Mutating a minibinder against a Chitinibacteraceae serine aminopeptidase S33 domain-containing protein

Target sequence: MTEPRKAATFEPLWIAGPAGQLECLKLESALPVARGIALIAHPNPLEGGSFTNKIVHTLAKTLSRLGYHCYCPNLRGVGNSEGEHSRGEHEPDDMAAVLAHARAAHPEAPRLTLAGFSFGTLVQSRLRQRLADDEVEGLILVGPAVSRYDFPAVPADTLVIHGEEDEVVSLQAVLDWARPQQLPVIVVPGVGHFFHGRLTQLATMVEQQWRLRG

Starting binder, 91 residues: MSSSEEEKRRQYEKVMEKMKEIREKRGSSLDEILERFLKALEEALKEPGGEKVVEKEYLDVFNSSDDDDDEYDDLSDLFDEEMVLLSFLRQ

Co-folded model of the target and the binder:
Amino acid sequence: MTEPRKAATFEPLWIAGPAGQLECLKLESALPVARGIALIAHPNPLEGGSFTNKIVHTLAKTLSRLGYHCYCPNLRGVGNSEGEHSRGEHEPDDMAAVLAHARAAHPEAPRLTLAGFSFGTLVQSRLRQRLADDEVEGLILVGPAVSRYDFPAVPADTLVIHGEEDEVVSLQAVLDWARPQQLPVIVVPGVGHFFHGRLTQLATMVEQQWRLRG
Amino acid sequence: MSSSEEEKRRQYEKVMEKMKEIREKRGSSLDEILERFLKALEEALKEPGGEKVVEKEYLDVFNSSDDDDDEYDDLSDLFDEEMVLLSFLRQ
Repeated sequence: MTEPRKAATFEPLWIAGPAGQLECLKLESALPVARGIALIAHPNPLEGGSFTNKIVHTLAKTLSRLGYHCYCPNLRGVGNSEGEHSRGEHEPDDMAAVLAHARAAHPEAPRLTLAGFSFGTLVQSRLRQRLADDEVEGLILVGPAVSRYDFPAVPADTLVIHGEEDEVVSLQAVLDWARPQQLPVIVVPGVGHFFHGRLTQLATMVEQQWRLRG
Repeated sequence: MSSSEEEKRRQYEKVMEKMKEIREKRGSSLDEILERFLKALEEALKEPGGEKVVEKEYLDVFNSSDDDDDEYDDLSDLFDEEMVLLSFLRQ
């Protein structure tokens, strides 16, 4: 018998990482029986990115509604997190530490979704590359920073969402990266890198695609 | 006058213009929230490291406003502009 859950709120916590303590926001699953955990990576901290980013929060709220306990760490050197920003070299190790923490906290919630925005897409793609296929349910990349970093190939069922008018990472660069992999890309016409005015549309697309994974 | 002080002044004006735009777009429904944000910004500008005051107000609003992503979008954009302004204190 499940009791009605109280509305979930973002709660701060600390997670030990390889470069020191990581400041993290956690949003518990909105469903009484959680389906999994989700790790969500923030955009470039040199341009103001952190776990307070609006796309990070939108992804977390959406995945929480779908039954995921969501973890949004500030990666090394961001906010109150220890260490120094490493431009994607070591941030996947930080996320791996968050994963270990989340699995220990939620052994009954076996599904894993990795999500990221901009710089965060690199972190999660590199972490995904280290994990076995049966460990990860899916990967969500919003605005993948493929023209700024050397991205690995990603699984064919990766959800890629990109704004047509993105001035930070051109749509053409994303398509060039996706083409050899035969990777579909969802293009949102008329929107830029930060999805201004389109966060509800972003949430709806993620929700619809993730419901189909059942 | 130093270019850093001119950039800080320009950014402050940009923040205030963004607040005005939100009021025009949303009417008075956000007036209390915007007043809280302005007070937090004014406190944060008094010393380096004051961005935590603004971050706390933003998180408090986010946790209390589950139902309106468009409202959150506007407030998050304002937050971003405030963080740029506060970054000038770390020089």

The target site comprised helix residues K54, H57, K61, R65, L199 and T200, strand residues E23 and L25, and loop residues T9, F10, F51, T52, N80 and H196 to R198. All structures were modelled, and every binding outcome was a prediction drawn from them rather than a measurement. Each candidate was made by mutating the reference, the best binder so far, and was compared with it. The first reference was the starting binder, which could not be placed reliably on the target.

My read on V53I+Y72I was a probable gain in affinity. The mutations put isoleucines into binder helices 3 and 4. Neither made a consistent target contact, so the contacts did not explain the gain, and neither could be credited alone. This candidate became the reference.

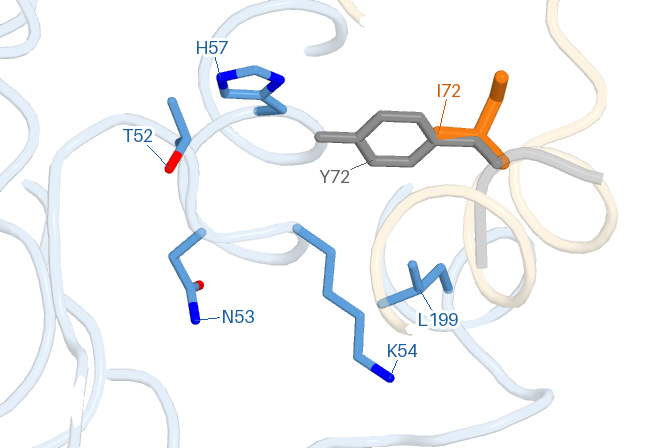
Y72I with target T52, N53, K54, H57 and L199, showing the old side chain in gray, the new one in orange and target residues in blue. These views use one predicted model apiece and draw its polar contacts as dashes; the text follows the consensus of the predictions, so the two can differ.

With M16K, the binder's predicted hold on the target loosened. This helix 1 position had no regular target contact as either residue, yet the binder's pose shifted. Replacing a hydrophobic side chain with a charged one may have disturbed the binder's own packing. M16 was retained.

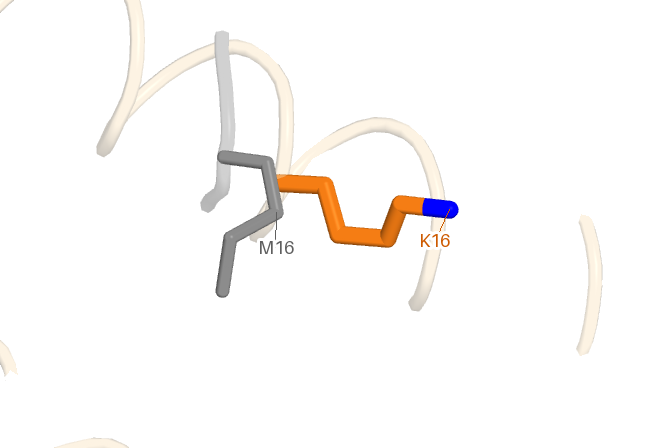
M16K, with no target residue near enough to be drawn.

D67E+D74H left the modelled hold far looser than the reference's. Binder D67, in a loop, had formed a salt bridge with target R65, while D74 in helix 4 had grazed target H196. The candidate had no dependable pose. Glutamate's extra length might have spoiled the bridge despite keeping the charge, or losing the acid at 74 might have mattered. Both mutations were dropped.

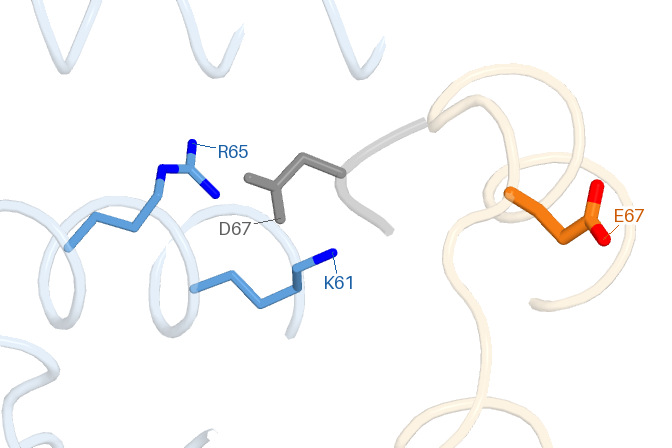
D67E laid onto the earlier design's pose, with target K61 and R65.

For Y58S, my read was a probable large loss in affinity. Binder Y58 in helix 3 had only brushed target T52 and H57, but with serine the binder could no longer be placed reliably. The ring may have filled space or supported the helices more than its light contacts suggested. Y58 stayed.

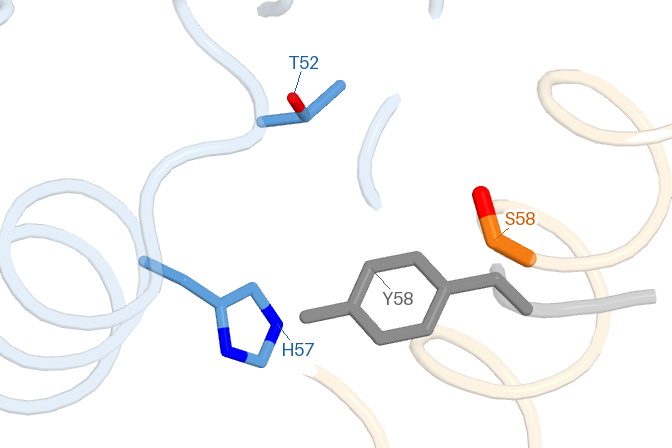
Y58S with target T52 and H57.

With D70T+D73Q, the predicted hold loosened greatly. In binder helix 4, D70 had lightly touched target G197, L199 and T200. D73 had lain against target K54, H196 and L199, forming a salt bridge with K54 and hydrogen bonds to H196 and the G197 backbone. No convincing pose remained. Neutral glutamine cannot form that salt bridge, which made D73Q the likelier cause, though it was not tested alone. Neither mutation was kept.

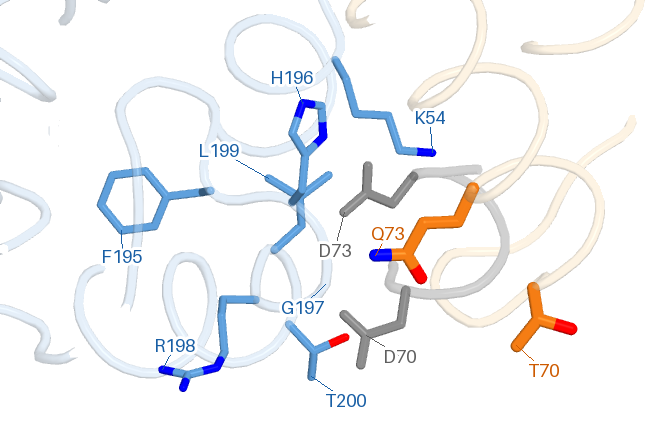
D70T+D73Q with target K54 and F195 through T200.

L59I left the predicted hold tighter. In binder helix 3, leucine had made no lasting target contact, whereas isoleucine rested against target L25. Binder K52 also gained a salt bridge with target E23, and binder E55 settled against target F51 and T52. Branching closer to the backbone may have suited the hydrophobic L25 and seated the whole helix better. L59I was carried forward.

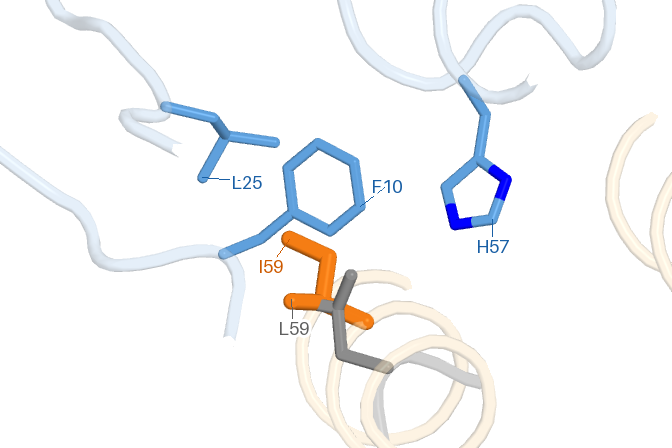
L59I with target F10, L25 and H57.

E55P read as a probable large loss in affinity. Binder E55 had sat against target F51 and T52, although close to the like charge of target E23. Proline removed that repulsion, but no reliable pose survived. It lacks glutamate's reach and the backbone NH that a helix uses for hydrogen bonding, so it may have distorted helix 3 as well as losing contacts. The reference was unchanged.

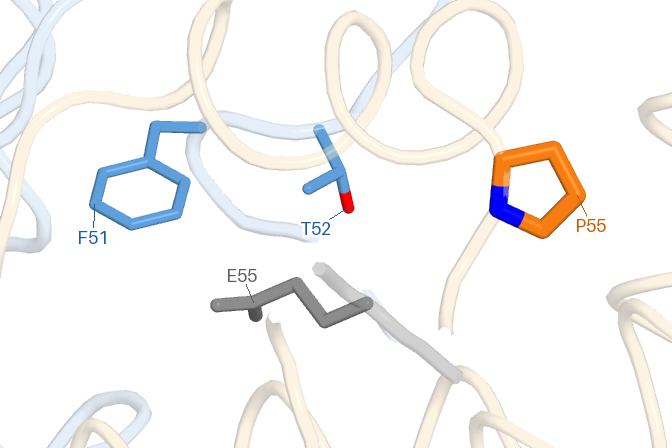
E55P laid onto the earlier design's pose, with target F51 and T52.

With F62M, the modelled hold tightened. Both residues at this helix 3 position leaned on target H57, but with methionine the binder's backbone also hydrogen-bonded to it. A flexible side chain in place of a rigid ring plausibly let the helix fit more closely. F62M joined the reference.

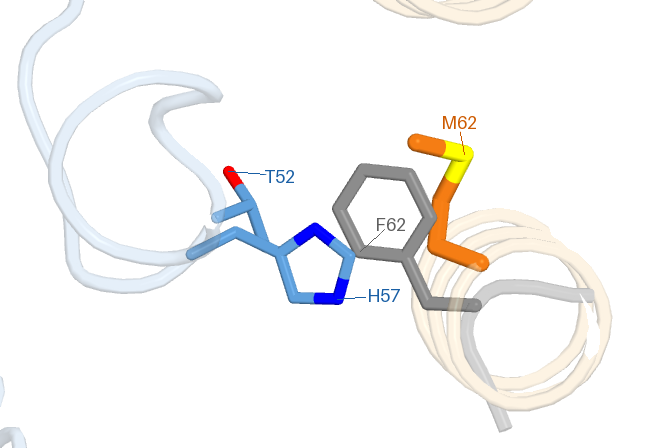
F62M with target T52 and H57.

E55K+F79M left the binder with a much looser predicted hold. Binder K55 gave up glutamate's contacts with target F51 and T52 and merely skimmed target G79, while binder K52 lost its salt bridge to target E23. In binder helix 4, M79 still met target T52, as phenylalanine had. The contact losses pointed toward position 55, but this candidate could not separate the mutations. Both were discarded.

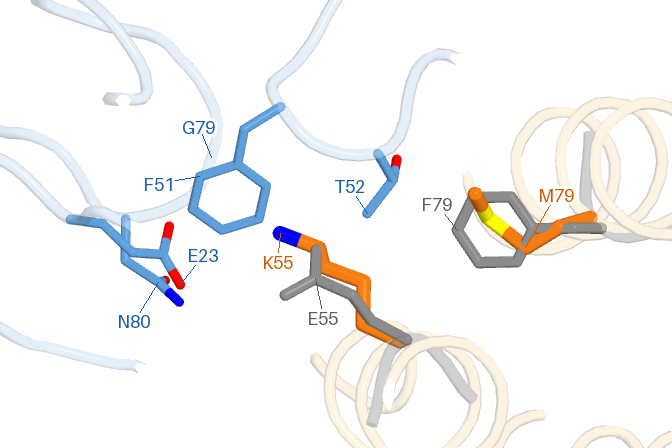
E55K+F79M with target E23, F51, T52, G79 and N80.

My read on F79Y was that affinity probably rose. Tyrosine kept the aromatic ring and the contact with target T52. Its hydroxyl may have suited the polar surroundings, but no new hydrogen bond appeared, and the contacts left the gain unexplained. The candidate became the reference.

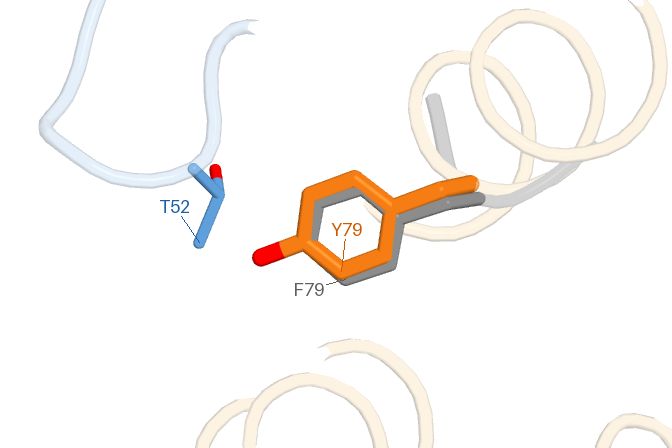
F79Y with target T52.

With E55K alone, the predicted hold loosened sharply. Binder K55 turned the like-charge pairing with target E23 into a salt bridge and still touched target F51, but no longer T52. Binder K52 lost both its own bridge to E23 and its contact with target N80, and binder I59 came away from target T52. New contacts from binder M62, I72 and D73, to target F10, H57 and K54 respectively, did not compensate. Both K55 candidates had lost the K52 bridge, suggesting that a second lysine here unsettled the seating of helix 3. E55 stayed.

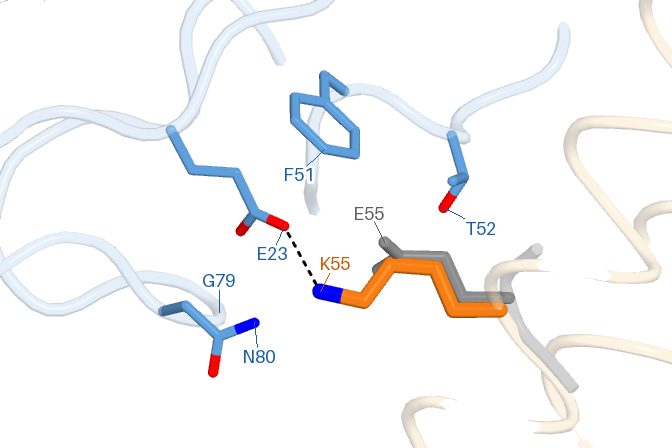
E55K with target E23, F51, T52, G79 and N80.

K52N left the predicted hold about as it was. In binder helix 3, lysine's salt bridge with target E23 and contact with target N80 gave way to a hydrogen bond from asparagine to N80. One polar interaction apparently substituted for another, so loss of this bridge was unlikely to be the whole explanation for E55K. The reference kept K52.

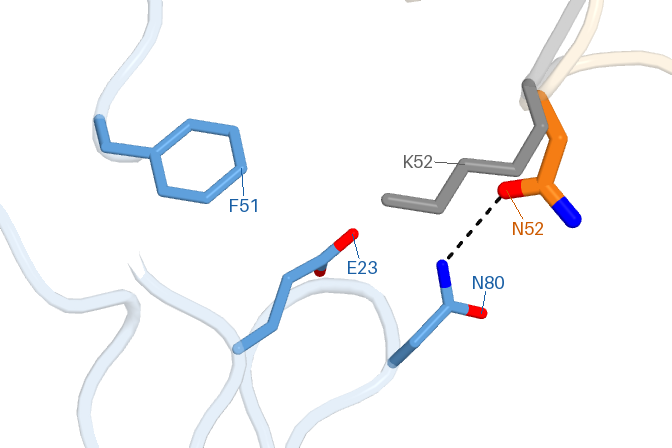
K52N with target E23, F51 and N80.

For D69T, my read was a probable loss in affinity. Binder D69 in helix 4 had nestled along target G197 to T200, hydrogen-bonding to the backbone of L199 and T200 and to the T200 side chain. Threonine kept the T200 bonds but lost the L199 bond and the contacts with G197 and R198. Binder I59 and I72 also lost contacts, while M62 and D73 gained some. A carboxylate can accept hydrogen bonds from successive backbone NH groups, a role that one hydroxyl probably filled less well. D69 was retained.

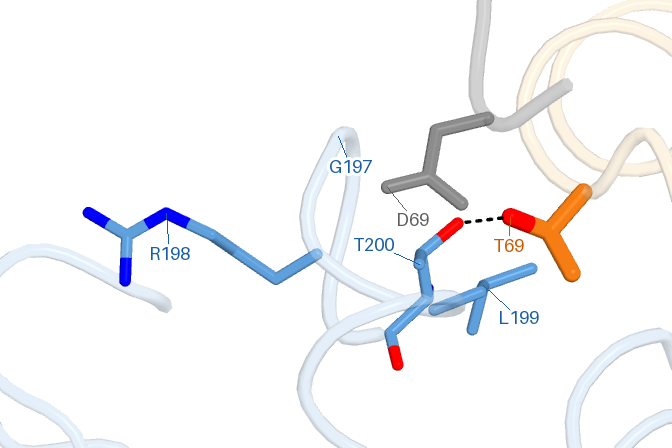
D69T with target G197, R198, L199 and T200.

With V15A, the modelled hold loosened. Neither residue at this helix 1 position made consistent contact with the target, although binder I59 lost touch with target T52. The smaller side chain may have weakened the packing that positioned the binding helices. V15A was not kept.

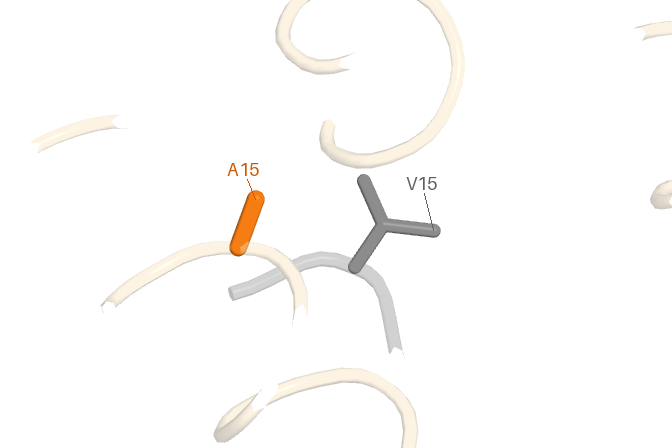
V15A, with no target residue close enough to be drawn.

N63D left the predicted hold looser. Binder N63 in helix 3 had rested against target T9 and F10 and hydrogen-bonded to the F10 backbone. Aspartate kept the T9 contact and bonded to target K61 through its own backbone, but lost F10 altogether. Asparagine's amide can donate a hydrogen bond and aspartate's carboxylate cannot, which probably accounted for the loss. N63 stayed.

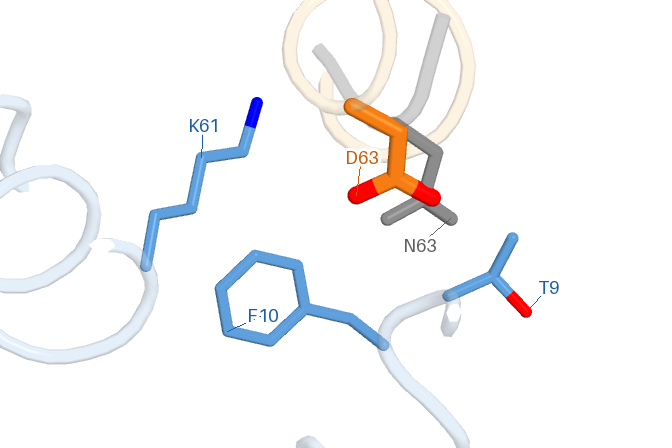
N63D with target T9, F10 and K61.

The best design overall carried V53I+L59I+F62M+Y72I+F79Y. It had a confidently modelled interface and was predicted to bind far better than the start.

Final sequence: MSSSEEEKRRQYEKVMEKMKEIREKRGSSLDEILERFLKALEEALKEPGGEKIVEKEYIDVMNSSDDDDDEIDDLSDLYDEEMVLLSFLRQ

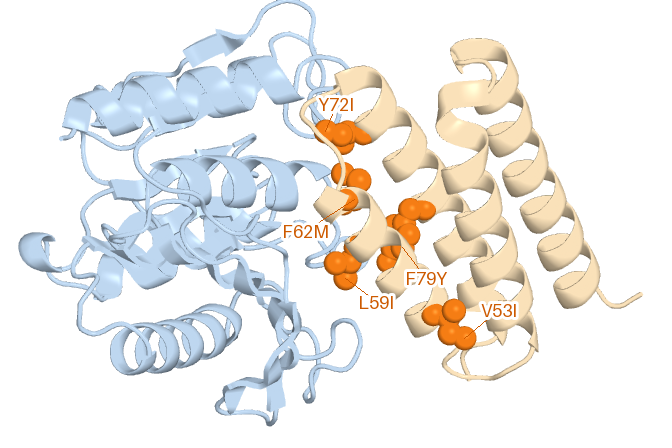
The final complex, with the target in pale blue, the binder in pale orange and side chains differing from the start as orange spheres.

The predictions favored a binder that met this target with helices 3 and 4, combining hydrophobic packing with well-placed polar groups. The packing came from isoleucine at 59 against target L25 and T52, flexible methionine at 62 against target H57, tyrosines at 58 and 79 against target T52, and isoleucine at 72 against target L199. On the polar side, they favored aspartate at 69 for the target's L199 and T200 backbone, an amide at 63 for its F10 backbone, and glutamate at 55 against its F51 and T52. Binder position 52 accepted lysine or asparagine. Aspartates at 67 and 73 paired with target R65 and K54 and appeared worth keeping, though each was changed only alongside another mutation.

The predictions disfavored proline or lysine at binder position 55, serine at 58, an acid at 63, threonine at 69, and shrinking V15 or charging M16 away from the interface. They also cautioned against judging a mutation by charge alone, since the apparent repulsion between binder E55 and target E23 fared far better than the salt bridge that replaced it.